Researcher: The target is an HNH endonuclease from a Candidatus Rokubacteria bacterium: MTIMTDAFVEAVTCATAARAADRCSNPNCRALTSGPLNDRRKSLTLGLAVHIAAASPSGRRYDPLLPDHEYGAYGNAIWLCQNCANLINNDVVLYPASLLRTWKGAAEEKVGESTH

The starting nanobody, numbered sequentially, is: DVQLQESGGGSVQAGGSLTLSCTASGLTSSLYIFGWYRQAPGKERELIATILSDGRTGYKDSVQGRFIITRDNTGDNTKSTVTLQMNRLKPEDTAVYYCNTVDEEKEKMTWGQGTRVTVSS

In silico complex, binder last:
Amino acid sequence: MTIMTDAFVEAVTCATAARAADRCSNPNCRALTSGPLNDRRKSLTLGLAVHIAAASPSGRRYDPLLPDHEYGAYGNAIWLCQNCANLINNDVVLYPASLLRTWKGAAEEKVGESTH
Amino acid sequence: DVQLQESGGGSVQAGGSLTLSCTASGLTSSLYIFGWYRQAPGKERELIATILSDGRTGYKDSVQGRFIITRDNTGDNTKSTVTLQMNRLKPEDTAVYYCNTVDEEKEKMTWGQGTRVTVSS
Repeated sequence: MTIMTDAFVEAVTCATAARAADRCSNPNCRALTSGPLNDRRKSLTLGLAVHIAAASPSGRRYDPLLPDHEYGAYGNAIWLCQNCANLINNDVVLYPASLLRTWKGAAEEKVGESTH
Repeated sequence: DVQLQESGGGSVQAGGSLTLSCTASGLTSSLYIFGWYRQAPGKERELIATILSDGRTGYKDSVQGRFIITRDNTGDNTKSTVTLQMNRLKPEDTAVYYCNTVDEEKEKMTWGQGTRVTVSS
């Protein structure tokens, strides 16, 4: 049985956050998604990995060309703050999958440039 | 290379209408989406309308019901004309309006240079 879940597995979530340097991938936001806790050695994760496209017609941003095994894969995950996650999920045609793919690519490229 | 040229901006009284046009050339397929953004003085650029490659449209709440995005492609899909019909204009619609496209295959975004719209009360 394939377990159906809307959550990405932890490895994908962690990779998505790390490759976005813990910043919202929306270019008009870029909010830090980690914040200090009372314990200064810890931080709070304020972002989430959001599905870019859906594999089923009832899902958000349905892409009939998206294979079922890619739904939960890293390539279909974008790192966003909670406000931007709500924004794109409430306006799925205004914020289509192809736009979100450009956000993901640009955010990850910007982080890569900073590490050089 | 994709090239976008906006036109149709200008000045209009509140309550009036204006039509923006965006001509796209250098397209390589039918798999482009188009969006209209606007940037008011001192504000961030905001996405206000999108038309998908399958023709579905989306609008920001502040323009829903007043703005209409449409698209007409050439038969060989090398050019497209995207139109933003703006009705019942308000002074807060004053901004520079930008056409934008995303190539769904290359995941590449292209911007136009913008056209100014001024709405007087």

Modeller: All structures and binding effects here are computed, not measured.

Researcher: Binder M109, in CDR3, rests against target T102. What does M109I do?

Modeller: Predicted binding is much weaker, and the model finds no reliable pose. Isoleucine branches near the backbone and may not fit where flexible methionine does.

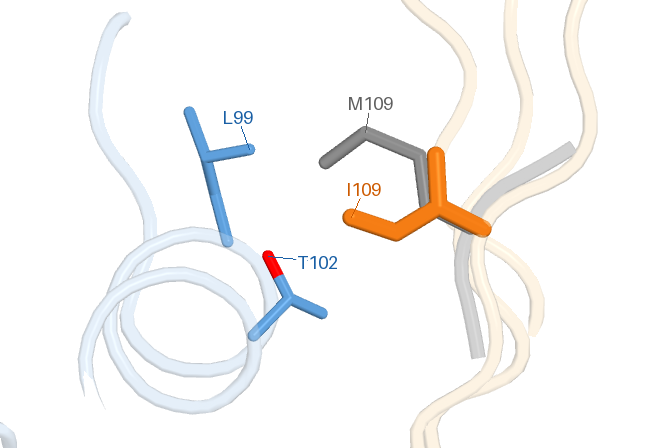
M109I overlaid on the reference pose near target L99 and T102, with the old side chain gray, the new one orange and target residues blue. Here and below, any dashes link polar atoms that lie close in one sampled model; the text goes by what most predictions agree on, which may be fewer bonds.

Researcher: Binder T50, in CDR2, hydrogen-bonds to the backbone of target L94 and packs against L94 and P96. What about T50D?

Modeller: It ranks far worse, with no dependable placement. Aspartate probably pays heavily for burying its charge against this nonpolar loop.

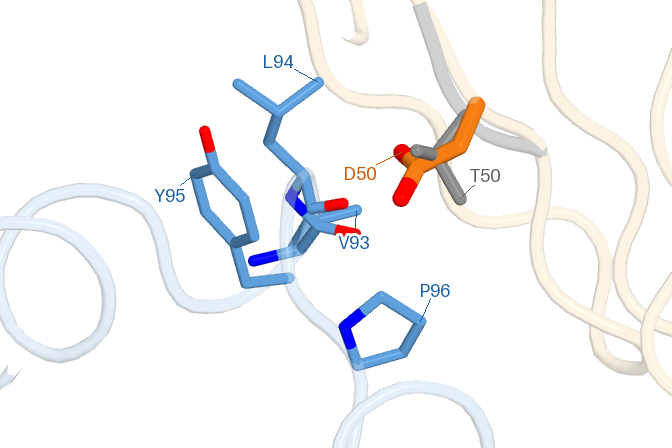
T50D overlaid on the reference pose near target V93, L94, Y95 and P96.

Researcher: And T57I, at a CDR2 residue that only grazes target V93?

Modeller: The predicted effect is negative. I57 still just grazes V93. Binder E104 gains a hydrogen bond to target S98, and binder D61 leaves the like-charged target D91. However, binder T50 loses its backbone hydrogen bond and its P96 contact, which may outweigh those benefits.

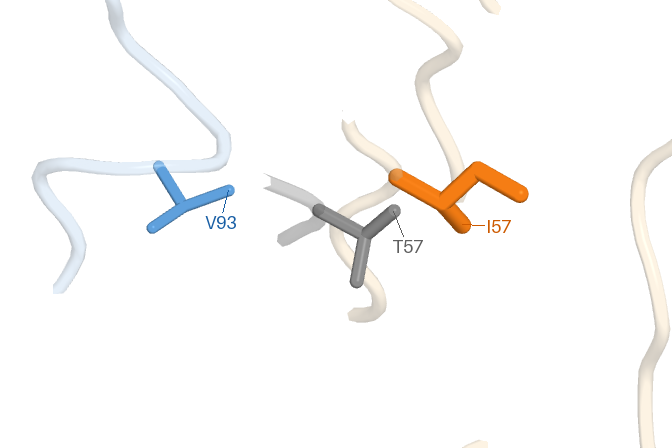
T57I beside target V93.

Researcher: In CDR1, Y32 has no steady contact, while I33 lies against target P96. How does Y32K+I33F fare?

Modeller: It is a better predicted binder and becomes the reference. F33 reaches both target P96 and L99, and K32 brushes target S98. Binder M109 now meets target P27, while binder E107 trades target R101 for G105, near the like-charged E109. Binder L52 and V102 lose their packing on target V93 and S98, respectively. The aromatic ring plausibly covers the hydrophobic patch more fully, but neither mutation can take sole credit.

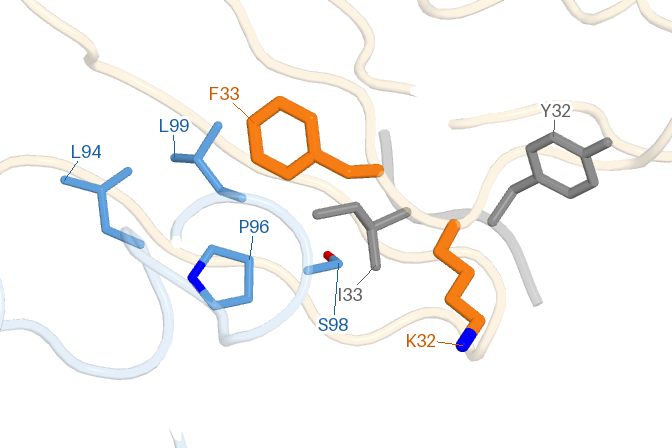
Y32K+I33F near target L94, P96, S98 and L99.

Researcher: Binder F33 now covers target P96 and L99, and L52 in CDR2 also touches P96. What happens with F33N+L52V?

Modeller: This mutant is predicted to bind far more weakly, and its position is uncertain. Both side chains shrink and one turns polar, likely stripping hydrophobic cover from P96.

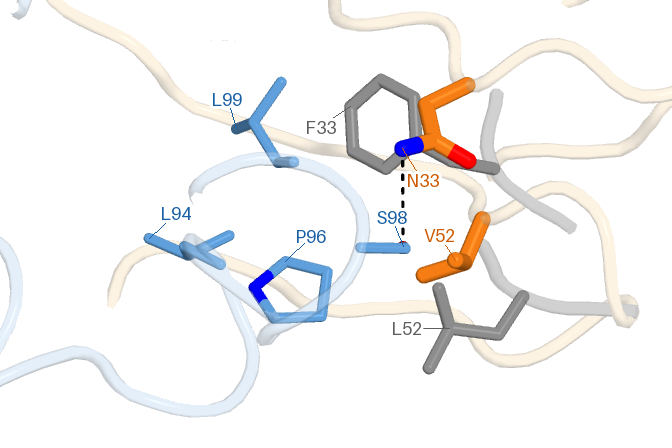
F33N+L52V near target L94, P96, S98 and L99.

Researcher: Take K32H+T57Y, where the old residues lightly touch target S98 and V93, respectively.

Modeller: The predicted effect is strongly negative, with no convincing pose. Such faint contacts don't explain it, and either new ring could be responsible.

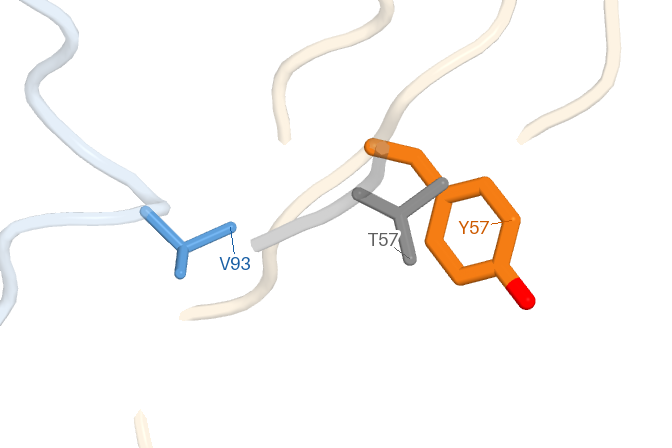
T57Y beside target V93.

Researcher: Binder V102, in CDR3, sits against target L99 and T102. How about V102Q?

Modeller: That is a much poorer predicted binder, without a trustworthy pose. A longer, polar side chain probably suits this helix face less than compact, nonpolar valine.

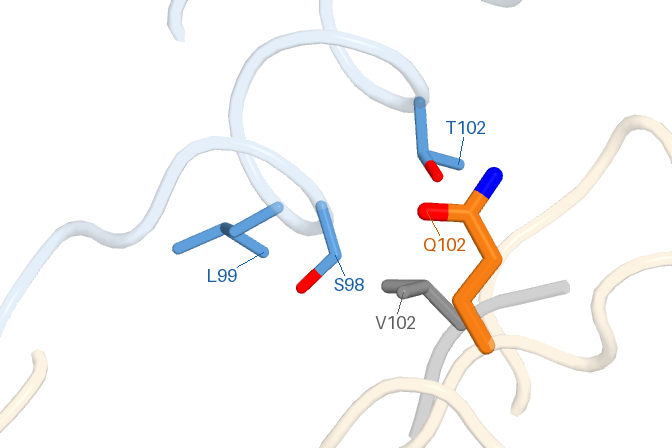
V102Q overlaid on the reference pose near target S98, L99 and T102.

Researcher: Binder T50 packs against target L94 and bonds to its backbone, while Y59 in CDR2 skims target D91 and L94. What does T50L+Y59L give?

Modeller: Much weaker predicted binding, and no settled pose. Leucine cannot make threonine's side-chain hydrogen bond, though this pair alone can't separate the two mutations.

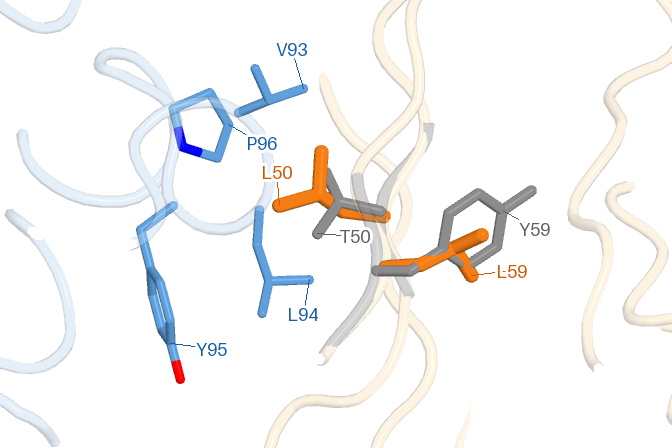
T50L+Y59L overlaid on the reference pose near target V93, L94, Y95 and P96.

Researcher: G58 in CDR2 makes slight contact with target V93 and L94, as K108 in CDR3 does with target T102. And G58V+K108R?

Modeller: The pair ranks far worse and isn't placed reliably. Valine might crowd the target loop or strain a backbone that needs glycine, but K108R could contribute too.

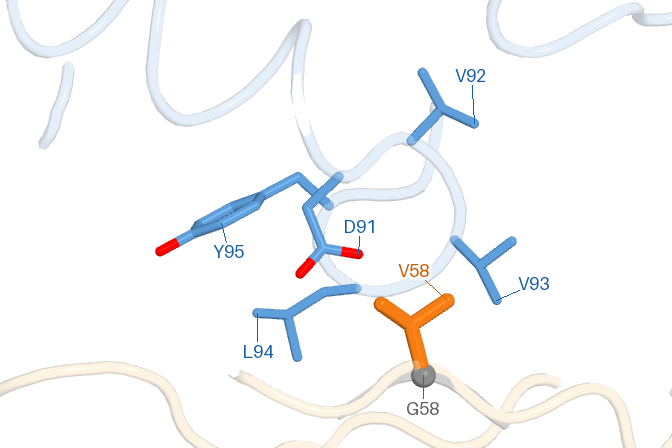
G58V overlaid on the reference pose near target residues D91 through Y95.

Researcher: What about T50L alone, replacing the threonine that bonds to target L94?

Modeller: Again the predicted effect is strongly negative and the pose uncertain, so T50L suffices without Y59L. Together with T50D, this suggests the site needs a small, neutral hydrogen-bonding residue.

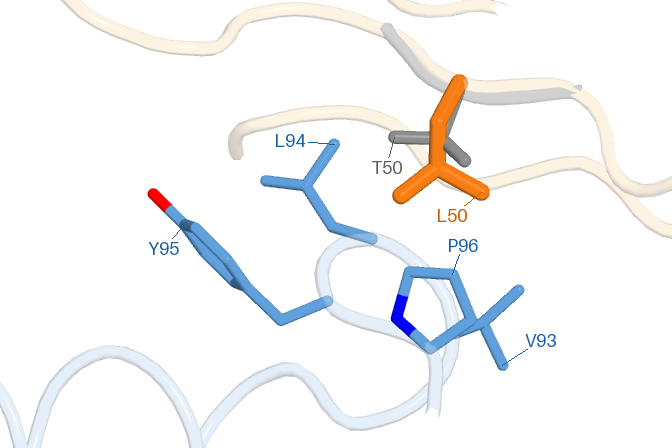
T50L overlaid on the reference pose near target V93, L94, Y95 and P96.

Researcher: Binder L52 leans on target P96. How does L52Y compare?

Modeller: It is predicted to bind much more weakly, and no clear pose emerges. Aromatic rings often stack well on proline, but tyrosine may be too bulky with binder F33 already there.

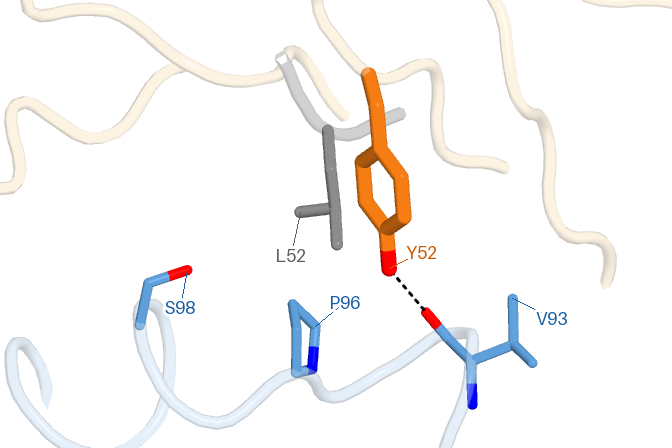
L52Y near target V93, P96 and S98.

Researcher: In CDR3, N100 grazes target L99, and E107 touches target G105 near E109. What comes of N100D+E107L?

Modeller: A far poorer predicted binder, with no firm placement. Leucine removes a like-charge pairing, but aspartate adds charge beside hydrophobic L99. That could be the cost, although neither mutation is isolated.

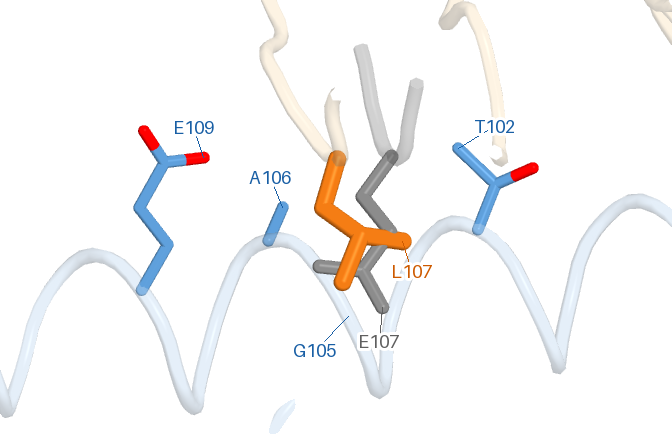
E107L near target T102, G105, A106 and E109.

Researcher: Consider L52R+Y59L, changing the leucine on target P96 and the tyrosine that skims target D91 and L94.

Modeller: Predicted binding is far weaker, and the pose is unresolved. Long, charged arginine may be a poor substitute for leucine against proline, but Y59L clouds the attribution.

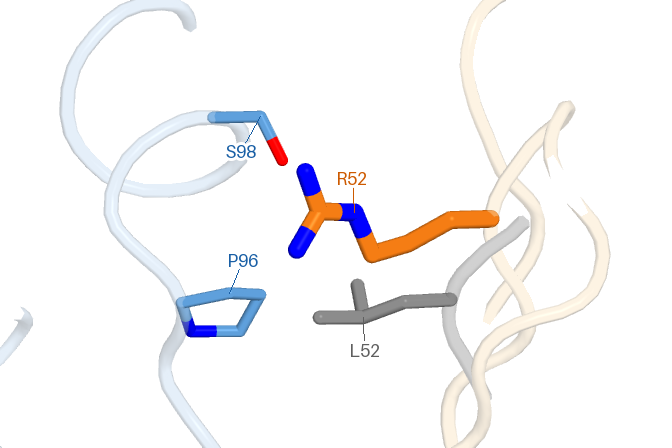
L52R near target P96 and S98.

Researcher: E104, in CDR3, packs against target S98. What does E104Y do?

Modeller: It ranks much worse, with no credible pose. The ring may be too large here, and it gives up a negative charge that could complement nearby target R101.

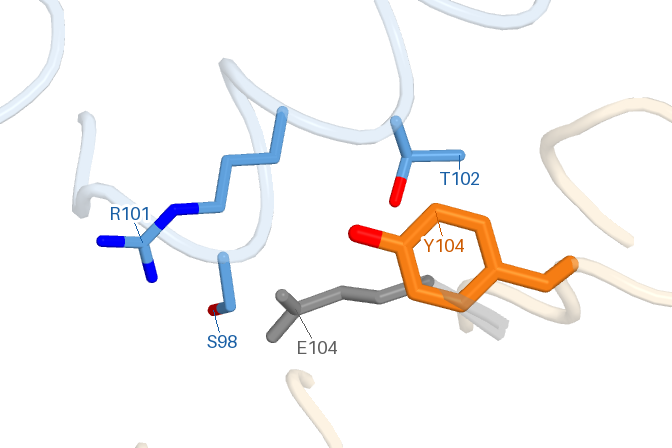
E104Y overlaid on the reference pose near target S98, R101 and T102.

Researcher: Binder G58 brushes target V93 and L94, and binder E107 meets target G105 close to E109. What about G58M+E107H?

Modeller: The predicted effect is large and negative, leaving the pose in doubt. Methionine may lack room at 58, as valine might, though histidine's part is unknown.

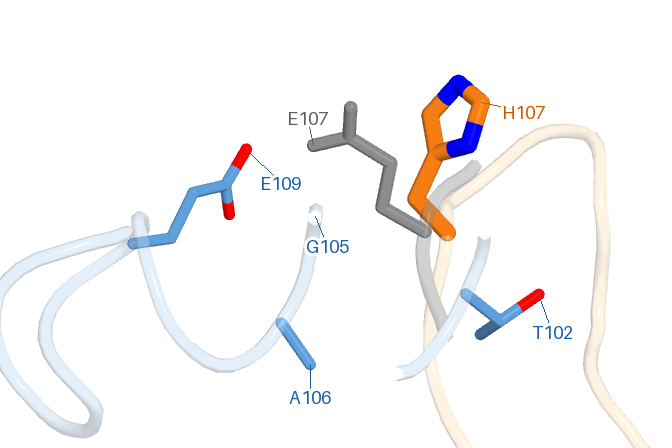
E107H overlaid on the reference pose near target T102, G105, A106 and E109.

Researcher: K32Y+G58M restores the starting tyrosine where lysine grazes target S98, and replaces the glycine by target V93 and L94. How does it do?

Modeller: This is a much poorer predicted binder, again without a reliable pose. Every mutant replacing G58 fares badly, which points toward glycine mattering, but each carries a second mutation.

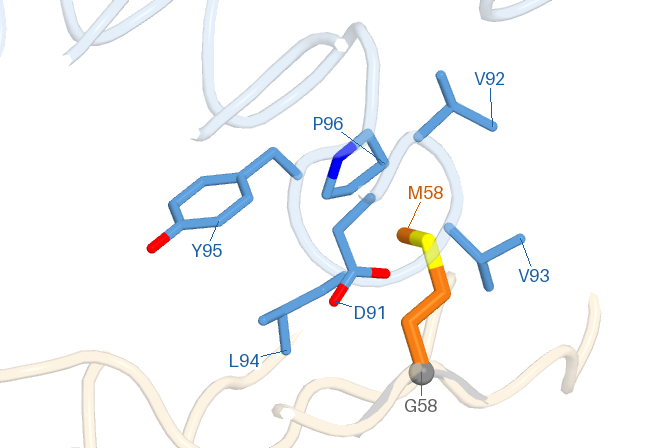
G58M overlaid on the reference pose near target residues D91 through P96.

Researcher: And E107S, replacing the glutamate that touches target G105 near E109?

Modeller: It is predicted to bind more tightly and becomes the reference. S107 keeps the G105 contact without the like charge, probably relieving repulsion. Leucine and histidine also remove that charge, so either their bulk or their companion mutations may explain the difference.

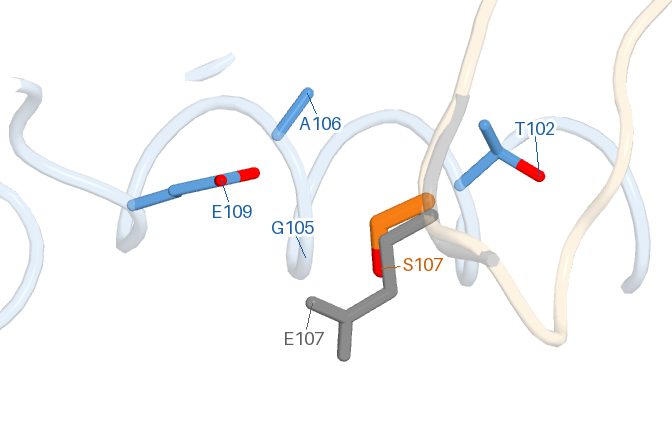
E107S near target T102, G105, A106 and E109.

Researcher: Which design is best overall?

Modeller: The one carrying Y32K+I33F+E107S, which ranks far better than the start, with moderate confidence in its predicted interface: DVQLQESGGGSVQAGGSLTLSCTASGLTSSLKFFGWYRQAPGKERELIATILSDGRTGYKDSVQGRFIITRDNTGDNTKSTVTLQMNRLKPEDTAVYYCNTVDEEKSKMTWGQGTRVTVSS

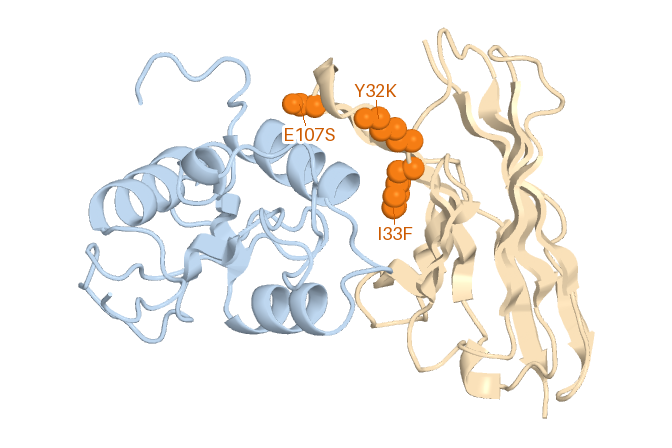
The final complex, with the target pale blue, the binder pale orange and side chains differing from the start as orange spheres.

Researcher: What does this target want from a binder?

Modeller: The predictions favor hydrophobic cover over the target's V93–P96 loop and the following helix. Binder F33 covers P96 and L99, L52 meets P96, compact V102 meets L99 and T102, and framework L47 packs against L94 and Y95. Flexible binder M109 reaches target P27.

Among polar contacts, they favor a small, neutral threonine at binder 50, which in the final model hydrogen-bonds to the backbone of target V93 and L94. Binder E104 forms a salt bridge with target R101, and framework R45 hydrogen-bonds to target N28. Small, uncharged serine suits binder 107, beside target G105 and E109.

They argue against charge or extra bulk at binder 50, a longer polar residue at 102, tyrosine at 52 or 104, and isoleucine at 57 or 109. Less certainly, they favor keeping glycine at 58.